# A nanobody against a Microgenomates phage-related protein

Let's begin with a leucine in a helix near the end of the target's chain. Our starting nanobody engages it in two ways, by packing against it and by hydrogen bonding to its backbone. The target is a phage-related protein from the Microgenomates group, possibly just one domain of it. All structures and effects here come from a structure prediction model, and real binding may differ.

Target sequence: MYKIVYYTSPSGKSPIKEFINRSEARLRRKIVRQIDYLEEFGLTVQNRYLRKLSGTPLWESRILGGDNTRIISVAVIEKTVVVLHIFKKKSNKTPPGDIKISLQRYKGLTKYT

Starting nanobody: ELQLVESGGGLVQAGGSLTVSCAASGFTFSLNPMGWSRQAPGKERELVAAILANGITIYADTVKGRFTISRDNAKNTLYLQMNSLKPEDTAMYYCAKIDIDMDGSDYYWGQGTQVTVSG

Predicted structure:
């Protein structure tokens, strides 16, 4: 099993928890289910709803249907997955702004600016 | 040269508290993830706590709620506050510098400090 950690800003707030708490109950259950899958199996290419974002350490989980929500995650130290970002998108491509946010958060985990 | 020097270990009764420290030098302390591992005789080394570069803390389930990792960047010192200690916490405690990259994590250890919990 893997440990799942939600990204927190330096102030101690978690945009991940905030997004989940603001979500309608149906979407929240779908997000929790995807996180449970990450806890059980980690970041793996065998998961059809999970893909590696090319040229980055980032992985994207898809929550399909009317919600069109994405979860960005990264593997760090011993069997630990950090959920970096959750957002809704209007197309099949991850918006450049959400990639930038996710990479900035990742860099903060490995080396503080 | 990278140096990690642990101190503050000792003998403590079950239910007691102890703080171990790690003096770090030879790298930019404030910019690096750090951690504490422990190893009991005949057991594998276990990462018990880590603090990432941005301050996010990670704990093994066996110590969560009892142990607190912290850092003092002005003193280049890493701490582990251990509360509600159990005999099972008896181990050599090692400070670690952790390098995280796209391919995994590399660990650099100190010499360790012994913590013994009686009772």
């Amino acid at each position: 099993m893997y440990k799942i950690v939600y990204y927190t800003s330096p102030s101690g707030k978690s945009p991940i928890k905030e997004f989940i708490n603001r979500s309608e109950a149906r979407l929240r259950r779908k997000i929790v289910r995807q996180i449970d899958y990450l806890e059980e199996f980690g970041l793996t290419v065998q998961n059809r709803y999970l893909r590696k974002l090319s040229g980055t350490p980032l992985w994207e989980s898809r929550i399909l249907g009317g919600d069109n929500t994405r979860i960005i995650s990264v593997a760090v130290i011993e069997k630990t997955v950090v959920v970096l970002h959750i957002f809704k998108k209007k197309s099949n491509k991850t918006p450049p702004g959400d990639i930038k946010i996710s990479l900035q958060r990742y860099k903060g985990l490995t080396k503080y600016t | 040269e990278l140096q990690l020097v642990e101190s503050g270990g000792g003998l403590v009764q079950a239910g007691g508290s102890l703080t171990v420290s790690c003096a770090a030098s030879g790298f930019t302390f404030s910019l690096n993830p750090m951690g504490w591992s422990r190893q009991a005789p005949g057991k594998e080394r276990e990462l018990v706590a880590a603090i990432l570069a941005n301050g996010i803390t990670i704990y093994a389930d066996t110590v969560k709620g009892r142990f607190t990792i912290s850092r003092d960047n002005a003193k280049n010192t890493l701490y582990l506050q251990m509360n509600s200690l159990k005999p099972e916490d008896t181990a050599m405690y090692y400070c670690a510098k952790i390098d995280i990259d796209m391919d995994g994590s590399d660990y650099y250890w100190g010499q360790g400090t012994q913590v013994t919990v009686s009772g």

Numbering runs sequentially along each chain, without an antibody scheme. Each step edits the best binder so far, which we call the template.

## CDR2 and the edge of CDR3

Our first step changes Leu52 to Ile and Ile58 to Asp, for a large predicted loss. In the template, these CDR2 residues meet the target: Leu52 lies against Leu109, our opening leucine, and Ile58 against Lys3, Ile77 and Thr80. The variant cannot be placed reliably, so we can only infer that a charge in this partly nonpolar patch, or altered branching at 52, fits badly.

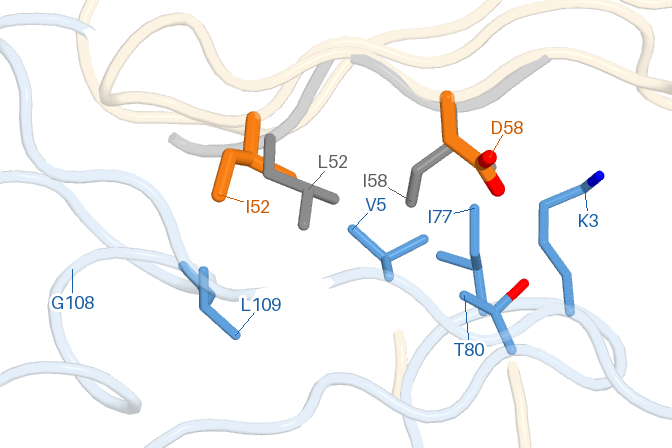
Leu52 to Ile and Ile58 to Asp are overlaid on the earlier pose, with old side chains gray, new ones orange, and target residues including Lys3, Ile77 and Leu109 blue. Only one of the repeated predictions is pictured each time, with dashes for its possible hydrogen bonds; some don't hold up in repeat predictions, and the text doesn't count them.

In CDR3, Asp101 to Glu with Tyr107 to Lys is predicted to diminish binding sharply. Asp101 only grazes target Tyr106, and Tyr107 only brushes target Ile77 and Glu78. With no dependable pose for the variant, those light contacts leave the loss unexplained.

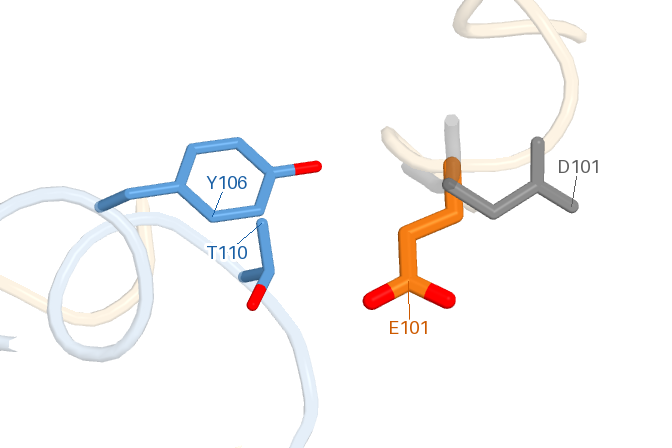
Asp101 to Glu is shown near target Tyr106 and Thr110.

Next, Asn54 to Gln and Ile58 to Val give a poorer predicted binder. The longer Gln54 hydrogen bonds to target Tyr7 and reaches Pro10, but gives up the backbone bond to target Gly108 and the packing against Leu109. The smaller Val58 no longer reaches target Lys3. Apparently the new contacts do not repay the old.

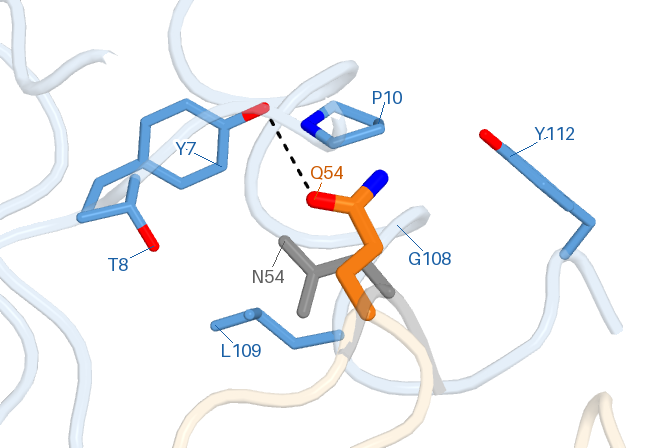
Asn54 to Gln appears among target Tyr7, Pro10, Gly108 and Leu109.

Leu52 to Pro with Tyr107 to Arg is computed to be strongly unfavorable. The variant's placement is uncertain. Proline restricts the backbone and could distort CDR2 where Leu52 meets target Leu109, though the arginine may also contribute.

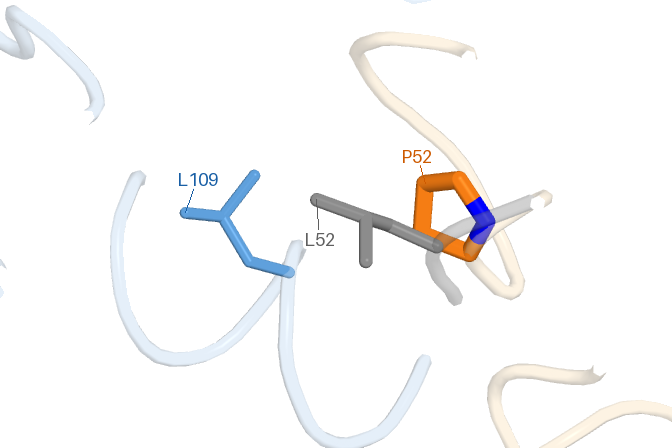
Leu52 to Pro is overlaid on the earlier pose beside target Leu109.

Now we change Ala53 to Val and Ile56 to Met, and the pair is predicted to boost binding. Val53 keeps the backbone bond to target Leu109 and adds packing against it. Where Ile56 meets only target Tyr7, Met56 also reaches Val5, Thr8, Val82 and Leu109. A long, flexible, nonpolar side chain plausibly suits this space between strand and helix, although we cannot divide the credit. Both edits enter the template.

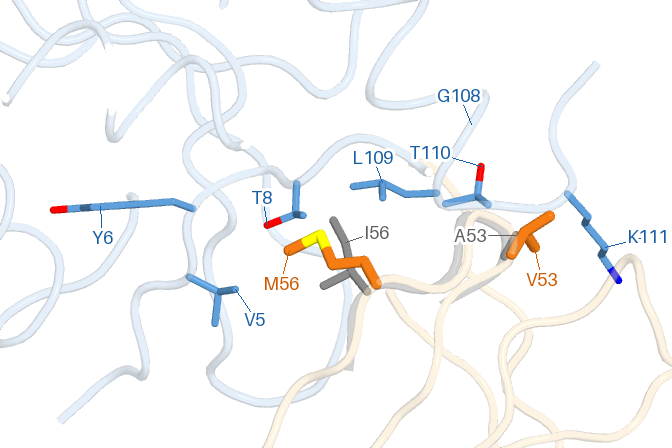
Ala53 to Val and Ile56 to Met are shown with target Val5, Thr8, Leu109 and Thr110.

Met56 to Leu with Ile58 to Phe is far inferior by the score. Of methionine's target partners, Leu56 retains only Val5. Phe58 keeps target Ile77 but loses Lys3, Val5 and Thr80. Both replacements are hydrophobic, which suggests that shape matters here as well.

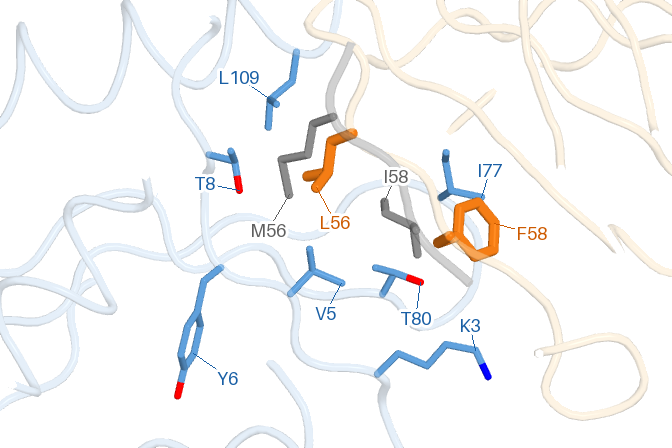
Met56 to Leu and Ile58 to Phe appear with target Lys3, Val5, Ile77 and Leu109.

## The loops around the target's last helix

Leu31 to Asn and Ile100 to Val bring a predicted gain. In CDR1, Asn31 settles against target Lys111, which leucine only skims. In CDR3, Val100 keeps target Thr110 and exchanges Val76 for Tyr106. A polar amide may suit the lysine's surroundings, and the smaller valine may sit more easily against the helix. We carry both forward.

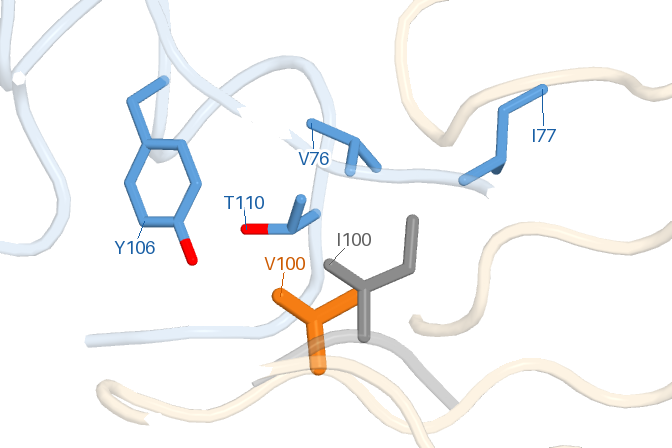
Ile100 to Val is shown among target Val76, Ile77, Tyr106 and Thr110.

With Asn32 to Ser and Met56 to Ile, we get a much poorer predicted binder. Position 32 has no lasting target contact in either form. Ile56 holds target Tyr7 and Thr8 but loses Val5 and Leu109, so the broken link between strand and helix is the likelier cause.

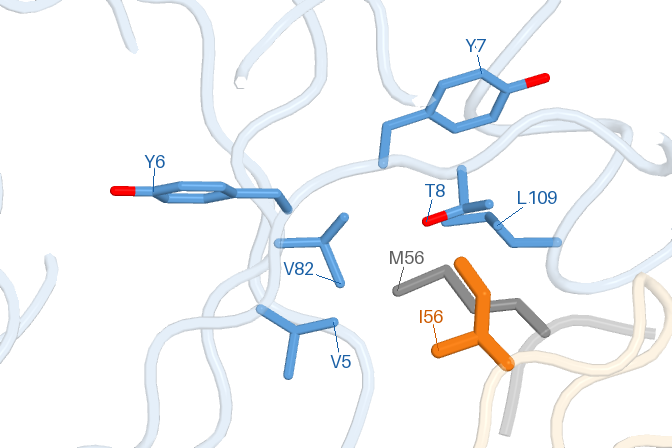
Met56 to Ile appears with target Val5, Tyr7, Thr8 and Leu109.

The next step, Val53 to Tyr with Ser105 to Arg, is predicted to diminish binding greatly. Tyr53 preserves the backbone bond to target Leu109 and spreads onto Gly108 and Lys111. Arg105 replaces serine's hydrogen bond to the backbone of target Val76 with packing against Ala75 and Val76. The added bulk may strain the fit, but the contacts give no clear explanation.

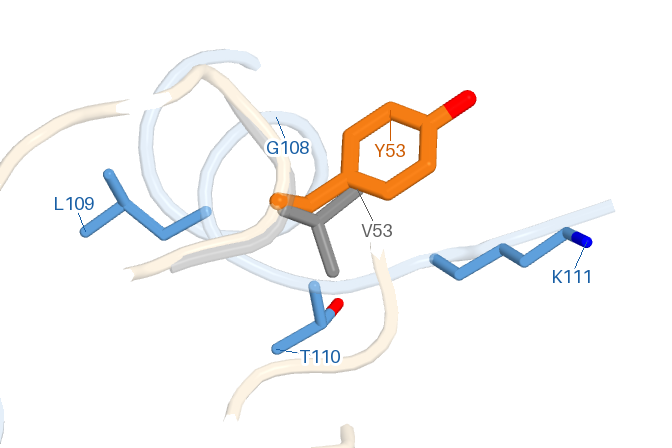
Val53 to Tyr is shown along target Gly108, Leu109, Thr110 and Lys111.

Asp101 to Gly with Ser105 to Lys leaves predicted binding about unchanged, and the template stays. Position 101 remains at the fringe of target Tyr106 and Tyr112. Lys105 lies against target Val76 and Ile77 without serine's hydrogen bond. That bond therefore looks dispensable in this pairing, which casts some suspicion on Tyr53 in the previous step.

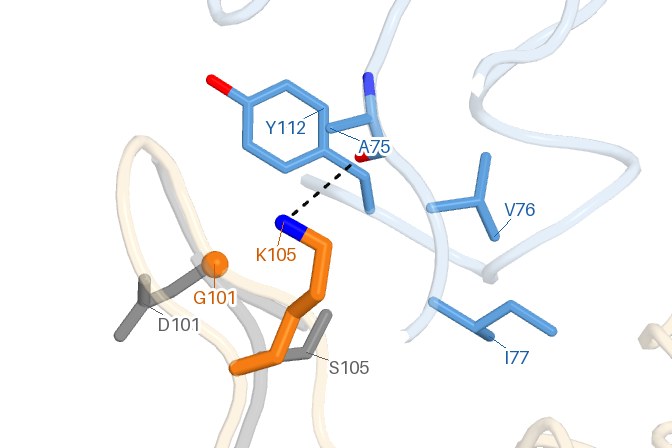
Ser105 to Lys and Asp101 to Gly appear with target Ala75, Val76, Ile77 and Tyr112.

Pairing Met56 to Leu with Asp99 to Tyr is computed to be unfavorable. Leu56 keeps target Val5, Tyr7 and Leu109 but misses Thr8, while neither residue at 99 engages the target consistently. Binder Ile58 also loses target Val5. Leucine's shorter reach is a reasonable suspect.

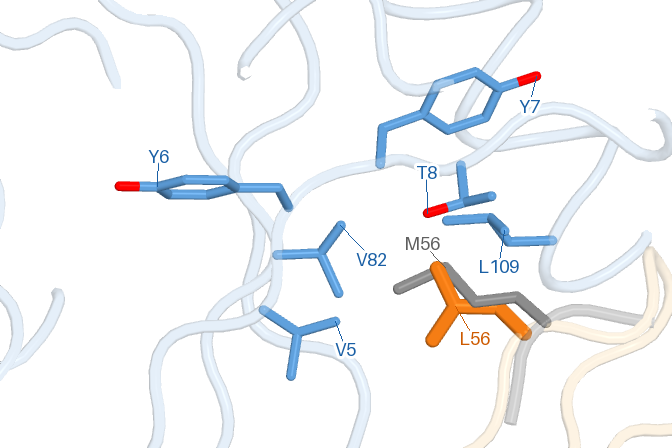
Met56 to Leu is shown with target Val5, Tyr7, Thr8 and Leu109.

## The rim formed by CDR1 and CDR3

Ser30 to Arg with Asp99 to Glu is superior by the score. Neither position makes a persistent target contact before or after, although binder Ile98 gains packing against target Ile77. Loop shape or longer-range electrostatics could be involved, but the contacts do not settle it. Both edits join the template.

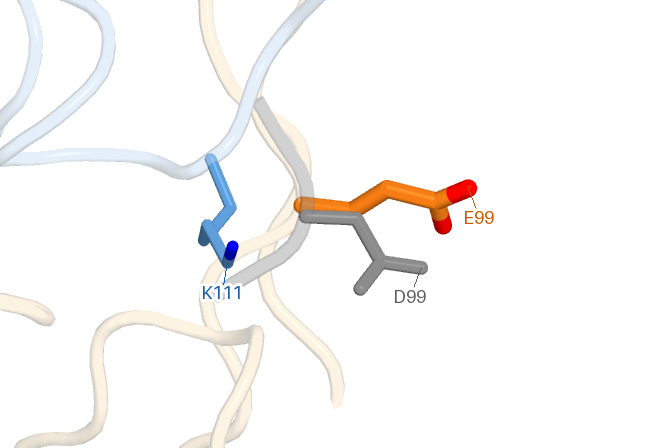
Asp99 to Glu appears with target Lys111.

Changing Arg30 to Ser and Asn31 to Leu produces a predicted loss. Position 30 still has no stable partner, and Leu31 only grazes target Thr110 and Lys111, whereas asparagine rests against the lysine. This fits a preference for asparagine, without excluding a role for Arg30.

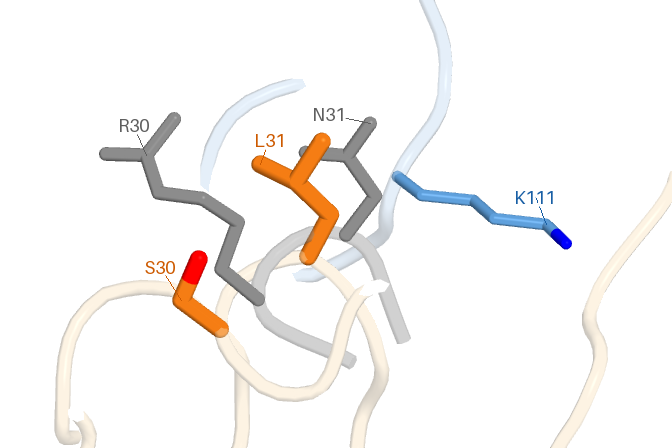
Arg30 to Ser and Asn31 to Leu are shown with target Lys111.

Asn31 to Leu, this time with Val100 to Ile, is computed to be highly unfavorable. Leu31 again loses the packing against target Lys111. Ile100 adds target Val76 to Tyr106 and Thr110, yet binder Leu47 and Ala50 lose target Glu78 and Ile77, respectively. Perhaps the larger side chain shifts the binder away from that loop.

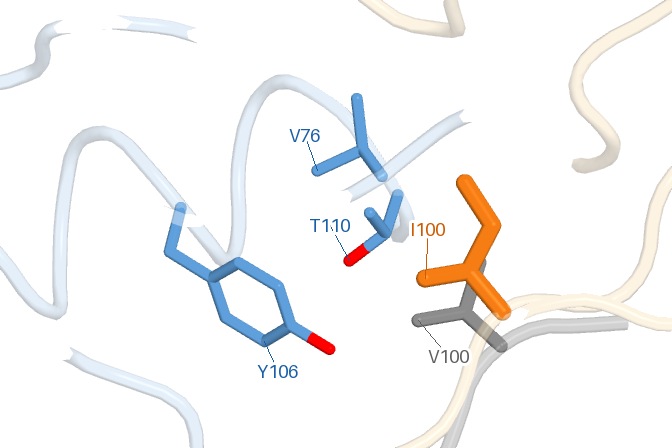
Val100 to Ile appears among target Val76, Tyr106 and Thr110.

## CDR2, CDR3 and the target's loops

Val53 to Tyr with Ser105 to Ile makes a far poorer predicted binder. Tyr53 keeps the backbone bond to target Leu109 and adds Gly108, while Ile105 trades serine's hydrogen bond for packing against target Val76 and Ile77. Binder Leu47 loses target Glu78 in both Tyr53 variants, but does so with Lys105 too, so that explains little. The ring may be too bulky, though it is never tested alone.

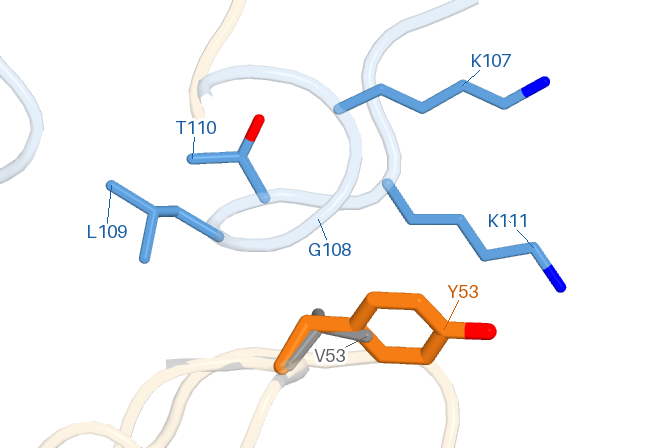
Val53 to Tyr is shown beside target Lys107 through Lys111.

A large predicted loss follows Pro33 to Leu with Met56 to Leu. Leu33 makes firmer contact with target Thr110 than proline does, but Leu56 lets go of target Tyr7 and Thr8. Methionine's reach again seems important, and removing proline may also loosen CDR1.

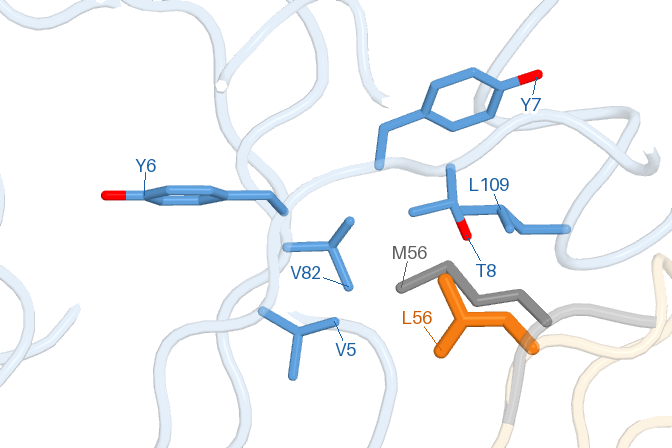
Met56 to Leu appears amid target Val5, Tyr7, Thr8 and Leu109.

Met102 to Gln and Tyr107 to Trp are together predicted to diminish binding severely. Met102 lies across target Gly55, Thr56, Pro57 and Tyr112, whereas glutamine, similar in length but polar, finds no lasting hold. Trp107 meets target Ile77 but loses tyrosine's packing against Glu78 and the hydrogen bond to that residue's backbone. Either change could be costly.

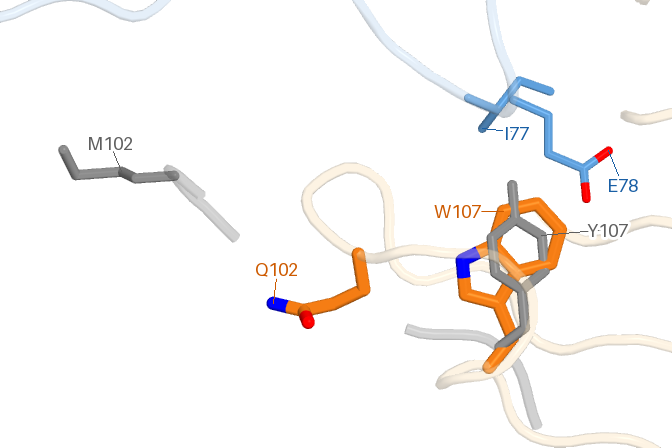
Met102 to Gln and Tyr107 to Trp are shown with target Ile77 and Glu78, with the old binder overlaid on the new pose.

Asn54 to Thr with Ile98 to Val comes out much inferior by the score. Asn54 hydrogen bonds to the backbones of target Thr8 and Gly108, while Thr54 merely rests against Gly108 and Leu109. Val98 keeps the contact with target Ile77, so the missing hydrogen bonds are the more evident explanation.

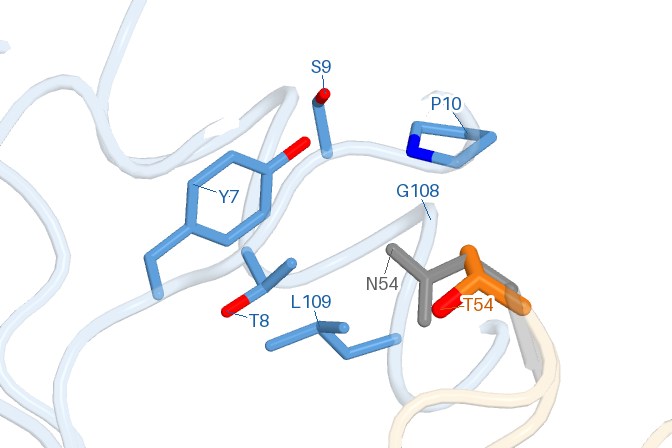
Asn54 to Thr appears with target Tyr7, Thr8, Gly108 and Leu109.

## The whole interface

The best design overall is the template formed by Ser30 to Arg and Asp99 to Glu, which also carries Asn31, Val53, Met56 and Val100. It is a far better predicted binder than our starting nanobody, and its interface is modelled with confidence.

Final nanobody: ELQLVESGGGLVQAGGSLTVSCAASGFTFRNNPMGWSRQAPGKERELVAAILVNGMTIYADTVKGRFTISRDNAKNTLYLQMNSLKPEDTAMYYCAKIEVDMDGSDYYWGQGTQVTVSG

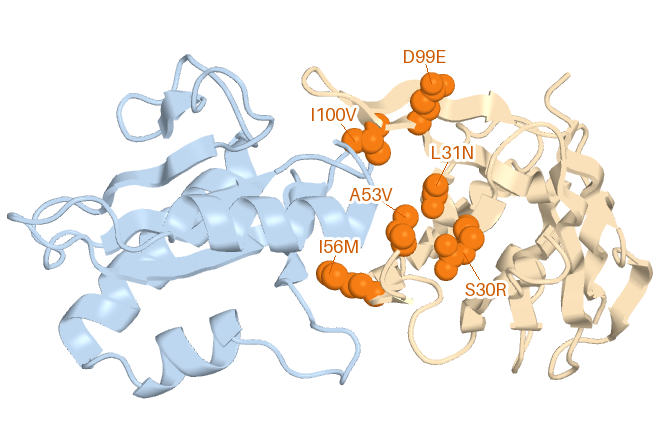
The final complex shows the target in pale blue and the binder in pale orange, with side chains that differ from the start as orange spheres.

So what does this target want? Our edits come in pairs, so single-position preferences remain inferences. In CDR2, the predictions favor a compact nonpolar Val53 with its backbone bonded to target Leu109, an Asn54 bonded to the backbones of target Thr8 and Gly108, and a flexible Met56 spanning target Val5, Tyr7, Thr8 and Leu109. Aliphatic Leu52 and Ile58 flank them, and the binder's unedited Asp61 forms a salt bridge with target Lys3.

In CDR3, they favor a small Val100 against target Tyr106 and Thr110, a nonpolar Met102 over the target loop around Pro57, and Tyr107 at target Glu78. At the rim, they favor polar Asn31 beside target Lys111 and, for unclear reasons, the binder's Arg30 and Glu99 together.

The predictions argue against branched replacements at binder position 56, tyrosine at 53, aspartate or phenylalanine at 58, proline at 52, glutamine at 102, and edits that sacrifice the hydrogen bonds at 54. They appear to reward the right reach and shape more than added bulk.